Side-chain edits to a minibinder against a Hyphomicrobiales CBS domain protein

The binder covered a largely helical surface of its target, a CBS domain protein from Hyphomicrobiales, where a hydrophobic patch lay beside several arginines and a glutamate.

Target sequence: MTTVQTILNLKGGDVATGDPSLTVGQICARLAEQRIGAIVMTDEQRHVIGIISERDVVRVIAQHGAEVMAEPAGRFMTRTVVTCTRRDTIDELMDMMTRGRFRHVPVVDGGRLVGIVSIGDVVKHRMADIEREAEEIRNYIATA

Starting minibinder, 64 residues in two helices: NSAEMARRIREAARAWAERERRLRDDPGGQPELERMERRIILLLPEYAAEVARERAEEEEEEGQ

All structures were predicted, and the binding outcomes were computed from them rather than measured. Each design was made from the running best, and its edits were carried forward only where stated.

Design 1. The Leu44His variant was predicted to bind far less tightly than the starting design. Leu44, on the binder's second helix, had rested against target Cys28, Ile61 and Met69. No reliable complex emerged with histidine, probably because its polar ring suited this nonpolar patch poorly.

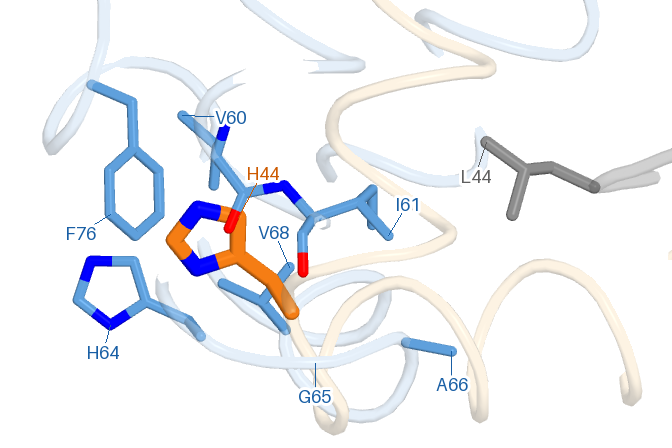
Leu44His overlaid on the earlier pose, with the old side chain gray, the new one orange and target residues, including Ile61 and Ala66, blue. Each close-up shows one of several predicted models, with close polar atoms joined by dashes; the text goes by what most predictions agree on, which may be fewer bonds.

Design 2. The main prediction for Ala13Tyr was that it greatly weakened the interaction. Ala13, on the binder's first helix, had fitted against target Ile61 and Ala62. The variant could not be placed with confidence, suggesting that there was no room for a large aromatic ring.

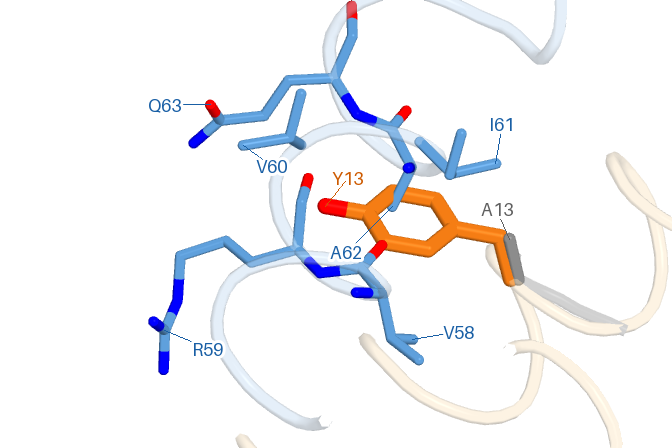
Ala13Tyr overlaid on the earlier pose, with target Val58 through Gln63.

Design 3. With Gln30Glu, binding was expected to be compromised. Binder Gln30, early in the second helix, had hydrogen-bonded to target Arg55. Glutamate could in principle pair with arginine, but the variant's placement was uncertain, and the contacts did not explain the loss.

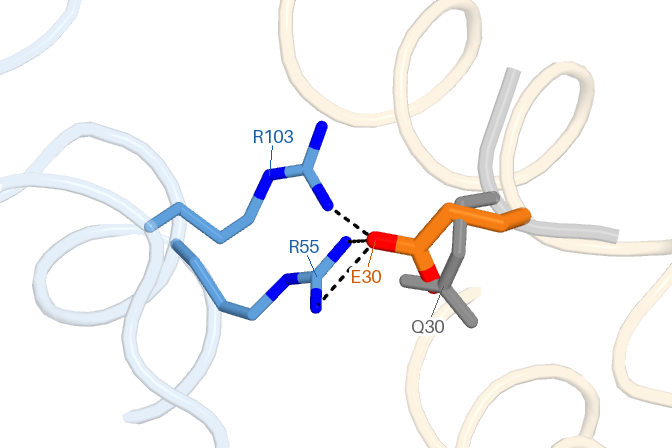
Gln30Glu with target Arg55 and Arg103.

Design 4. Glu37Asp seemed to hurt predicted binding. Binder Glu37 had lain against target Arg55 and Val58 and formed a salt bridge with the former. Aspartate gave no dependable pose; it kept the charge but, being one methylene shorter, may have lacked the reach and packing surface.

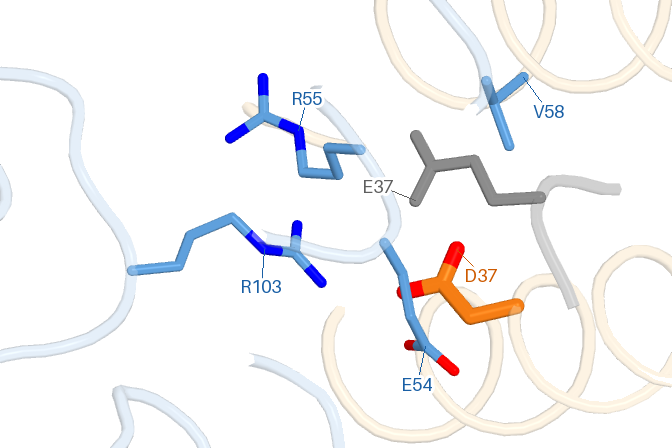
Glu37Asp with target Glu54, Arg55, Val58 and Arg103.

Design 5. The variant carrying Pro27Glu and Ala48Asp was predicted to bind far more tightly than the running best. Binder position 27 had no stable target contact before or after, while position 48 went from grazing target Met69 to grazing Gly25 as well. Elsewhere, binder Arg10 gained a hydrogen bond to the backbone of target Ala62 and contact with His64. Target Arg55 gained a salt bridge to binder Glu20 but lost its hydrogen bond to Gln30 and salt bridge to Glu37. The benefit may thus have been indirect, and neither edit could be credited alone. Both were carried forward.

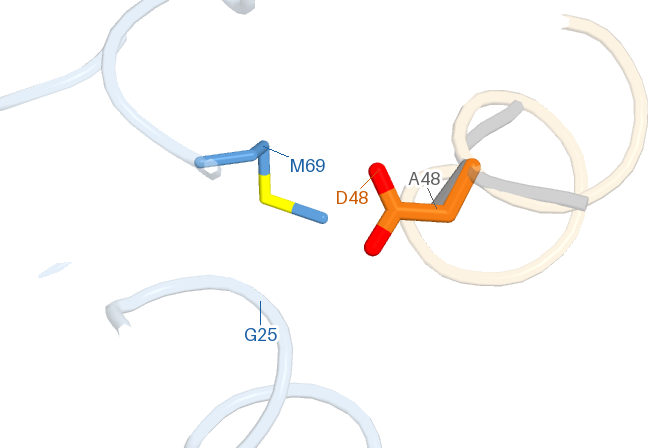
Ala48Asp with target Gly25 and Met69.

Design 6. The computed effect of Gln30Glu with Tyr47Val was a much weaker interaction, with no reliable pose. Binder Gln30 had only brushed target Arg103, whereas binder Tyr47 had covered target Ala66 and Met69. Valine probably could not span that surface, although Gln30Glu had been unfavorable on its own and may have contributed.

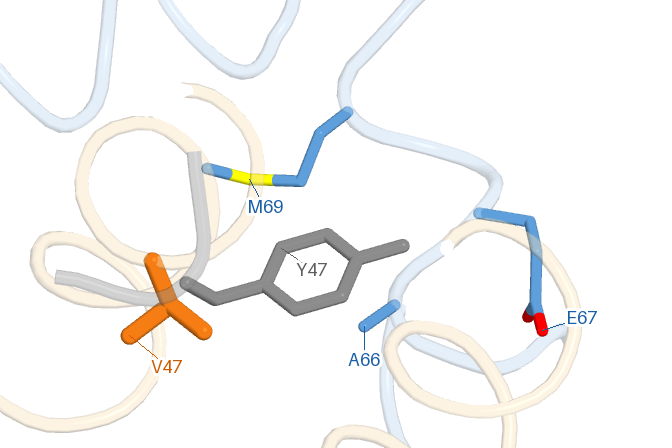
Tyr47Val overlaid on the earlier pose, with target Ala66, Glu67 and Met69.

Design 7. With Ile9Val and Glu61Arg, binding was expected to be severely compromised. Binder Ile9 had lightly touched target Ile61, and valine grazed both that residue and Ala66. Binder position 61 made no lasting contact in either form. Binder Arg10 lost its hydrogen bonds to the backbone of target Ala62 and Gln63 and its contact with His64, which perhaps outweighed a restored salt bridge from binder Glu37 to target Arg55. The two edits' effects could not be separated.

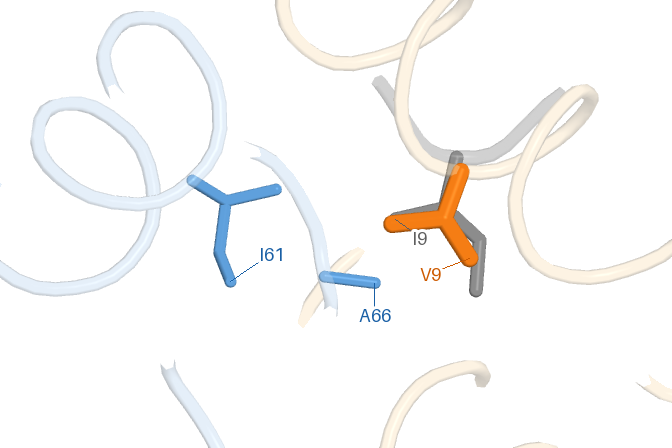
Ile9Val with target Ile61 and Ala66.

Design 8. Glu20Leu with Arg24Ala seemed to hurt modelled binding badly, leaving no trustworthy complex. On the binder's first helix, Glu20 had formed salt bridges with target Arg55 and Arg59, while binder Arg24 had no consistent target partner. Removing an acid beside two arginines was a plausible cause, though it was not tested alone.

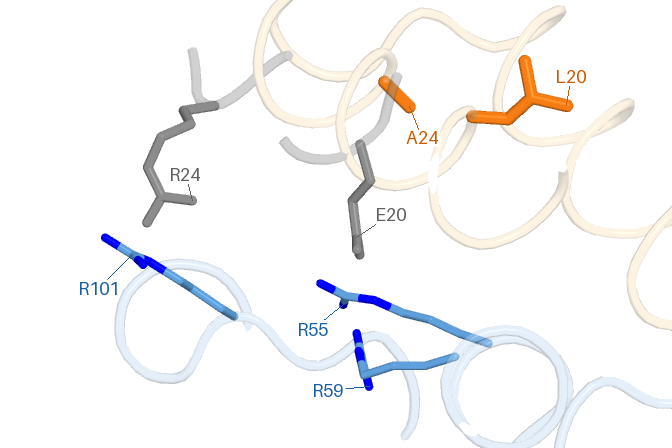
Glu20Leu and Arg24Ala overlaid on the earlier pose, with target Arg55, Arg59 and Arg101.

Design 9. The Arg38Asn variant was predicted to bind far less tightly than the running best. Binder Arg38 had formed a salt bridge with target Glu54 and hydrogen bonds to the backbone of Leu31 and Ala32. Short, neutral asparagine presumably could not replace these, and the pose became uncertain.

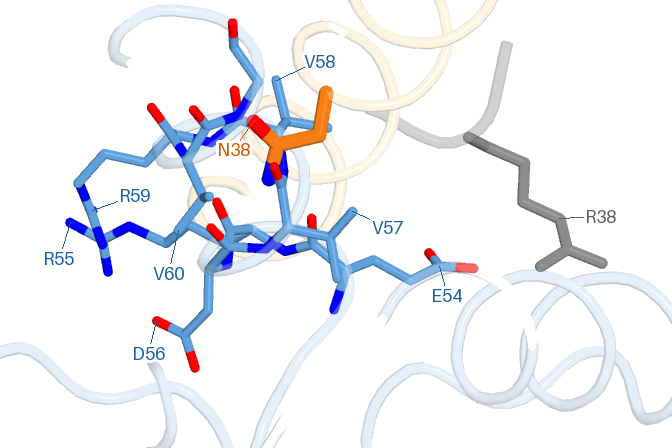
Arg38Asn overlaid on the earlier pose, with target Glu54 through Ile61.

Design 10. The prediction for Ala6Gly was that it strengthened the interaction. Binder Ala6, early in the first helix, had skimmed target Ala66 and Glu67, and glycine skimmed only Ala66. This small difference did not explain the gain, especially as glycine usually destabilizes helices. The edit was carried forward.

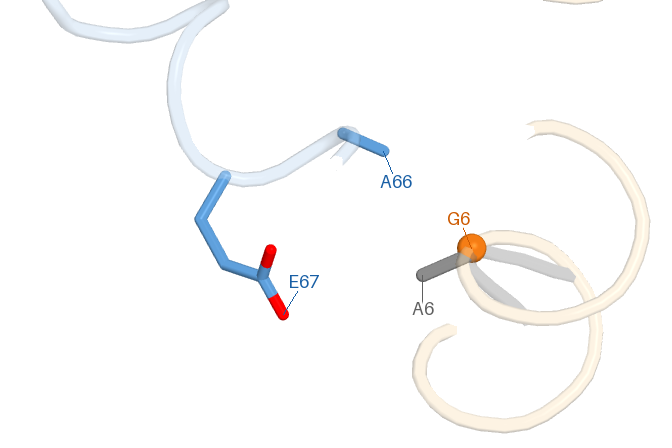
Ala6Gly with target Ala66 and Glu67.

Design 11. With Arg38Glu, binding was expected to be heavily compromised. The edit removed the arginine that bonded to target Glu54 and the backbone of Leu31 and Ala32, and no convincing pose remained. Repulsion from Glu54 was possible, but the asparagine result suggested that losing arginine was enough.

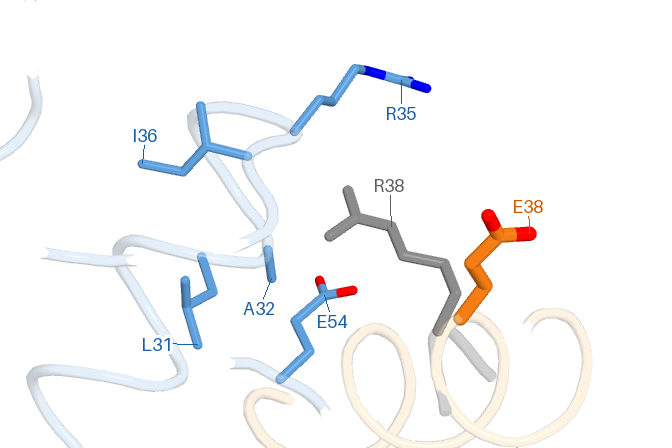
Arg38Glu overlaid on the earlier pose, with target Leu31, Ala32, Arg35, Ile36 and Glu54.

Design 12. Glu34Phe appeared to do great harm to predicted binding. Binder Glu34, on the second helix, had lain against target Arg103 in a salt bridge. The variant had no dependable placement, probably because an uncharged ring could not replace that pairing.

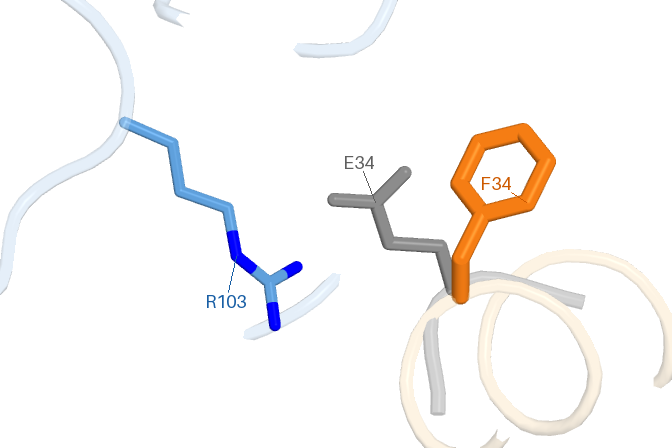
Glu34Phe overlaid on the earlier pose, with target Arg103.

Design 13. The variant carrying Tyr47Phe and Asp48Glu was predicted to bind far less tightly than the running best, and its pose was unresolved. Both original binder residues had contacted target Met69, with Tyr47 also reaching target Ala66. The lost hydroxyl, the longer acid or both may have mattered, but the contacts did not explain so large a cost for such conservative edits.

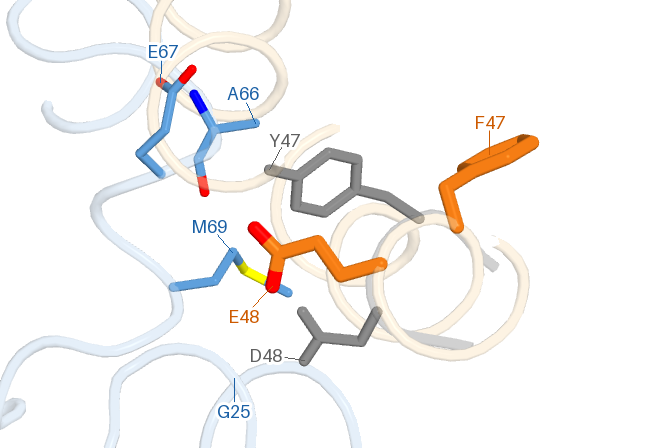
Tyr47Phe and Asp48Glu overlaid on the earlier pose, with target Gly25, Ala66, Glu67 and Met69.

Design 14. The computed effect of Trp16Asn was to weaken the interaction greatly. Binder Trp16 had stretched from the first helix across target Arg55, Val58 and Arg59. An indole can cover both valine and the flanks of arginines, and asparagine, which gave no reliable complex, was probably too small and polar to do so.

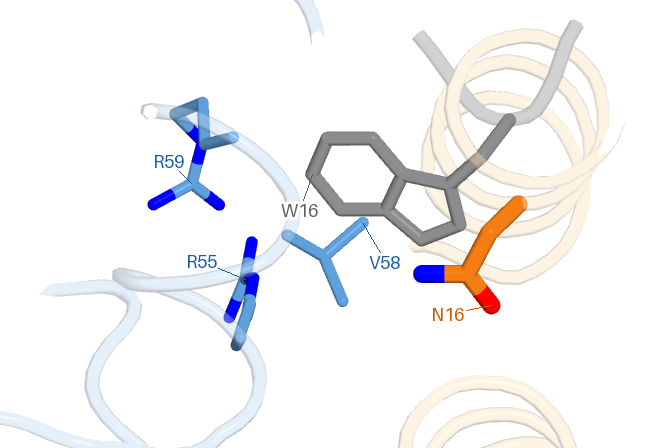
Trp16Asn with target Arg55, Val58 and Arg59.

Design 15. With Ile41Arg, binding was expected to be severely impaired. Binder Ile41 had nestled among target Leu31, Ala32, Glu54, Val57 and Val58. Despite the nearby acid, arginine yielded no credible pose, likely because this mostly hydrophobic site could not accommodate a long, charged side chain.

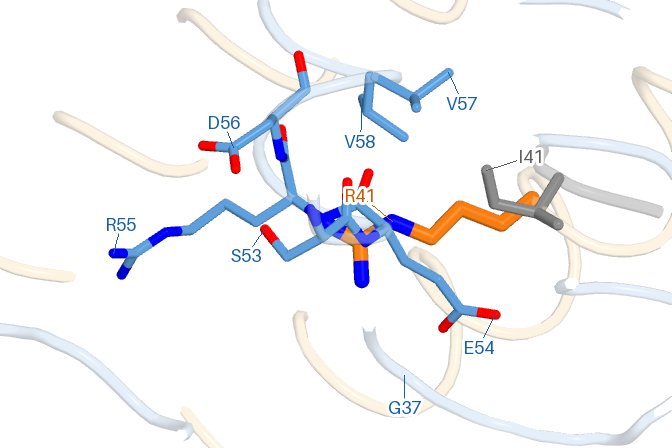
Ile41Arg overlaid on the earlier pose, with target Gly37 and Ser53 through Val58.

Design 16. Gly6Ala with Leu42Ala seemed to hurt modelled binding greatly. Binder Ala6 again grazed target Ala66 and Glu67, while binder position 42 lost its contact with target Ala32. Binder Arg38 also lost its hydrogen bonds to the target backbone, and binder Ile41 its contact with target Leu31. Gly6Ala undid the gain of design 10, but the larger loss here suggested that shortening Leu42 also loosened the neighboring contacts.

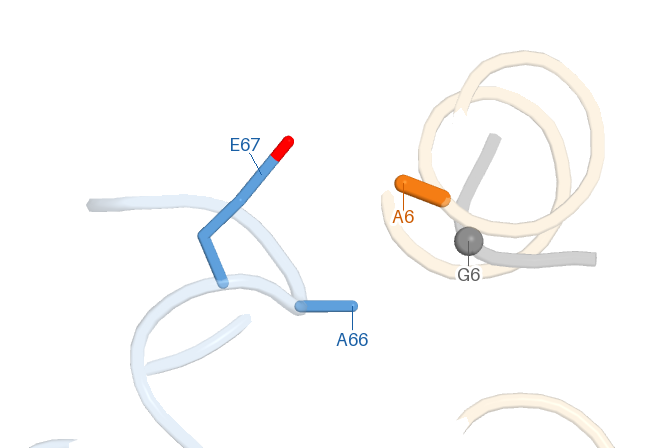
Gly6Ala with target Ala66 and Glu67.

Design 17. The Pro45Val variant was predicted to bind more tightly than the running best. Binder Pro45 had only brushed target Cys28, Ala29, Ala32 and Met69, whereas valine settled against Cys28. Binder Arg24 gained contact with target Arg101, binder Glu27 a salt bridge with target Arg103, and binder Gln30 a hydrogen bond with target Arg55, while binder Ile41 and Leu42 no longer packed against target Ala32. Valine may have helped by adding nonpolar contact and supplying the helix with the backbone hydrogen-bond donor that proline lacks. The edit was kept.

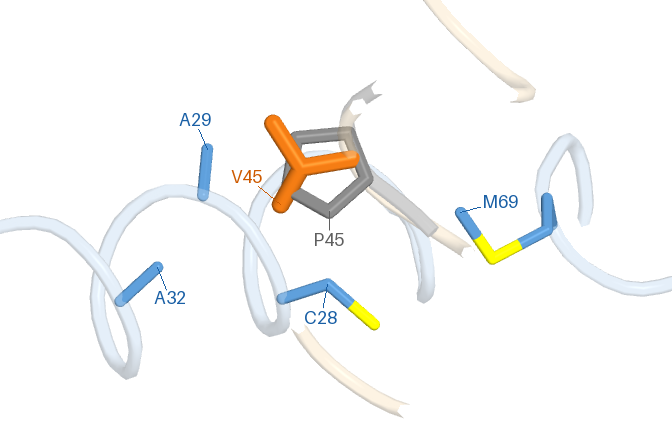
Pro45Val with target Cys28, Ala29, Ala32 and Met69.

Design 17 was the best overall, combining Ala6Gly, Pro27Glu, Pro45Val and Ala48Asp. Its interface was modelled with confidence, and its predicted binding was far better than that of the starting design.

Final sequence: NSAEMGRRIREAARAWAERERRLRDDEGGQPELERMERRIILLLVEYDAEVARERAEEEEEEGQ

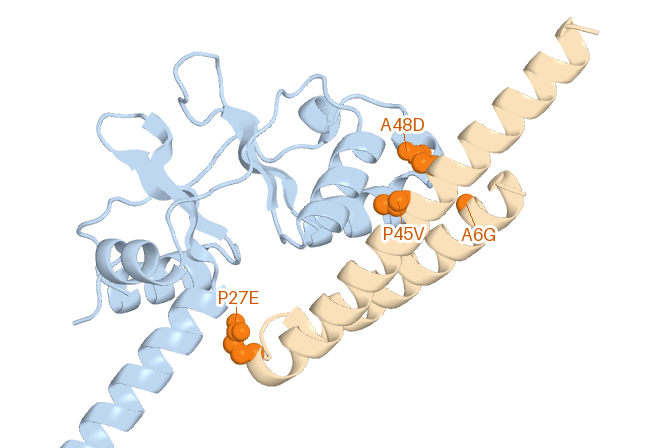
The final complex, with the target pale blue, the binder pale orange and side chains that differ from the start as orange spheres.

Overall, the predictions favored nonpolar side chains at binder positions 41, 44 and 45, over target Cys28, Leu31, Val57, Ile61 and Met69. Around these, they favored a small residue at binder position 13, a broad aromatic at 16 and, on the evidence of paired edits only, tyrosine at 47. At the charged border, they favored binder Arg38 opposite target Glu54, glutamates at binder positions 34 and 37 opposite target Arg103 and Arg55 respectively, and glutamine over glutamate at binder position 30. Binder Gly6 and the pair Glu27 and Asp48 were preferred for less clear reasons, and bonds from binder Arg10 to the target backbone accompanied better designs. The predictions disfavored polar or charged groups in the hydrophobic patch, bulk at binder position 13, a small polar residue at 16, and shortening or removing the side chains that paired with the target's charges.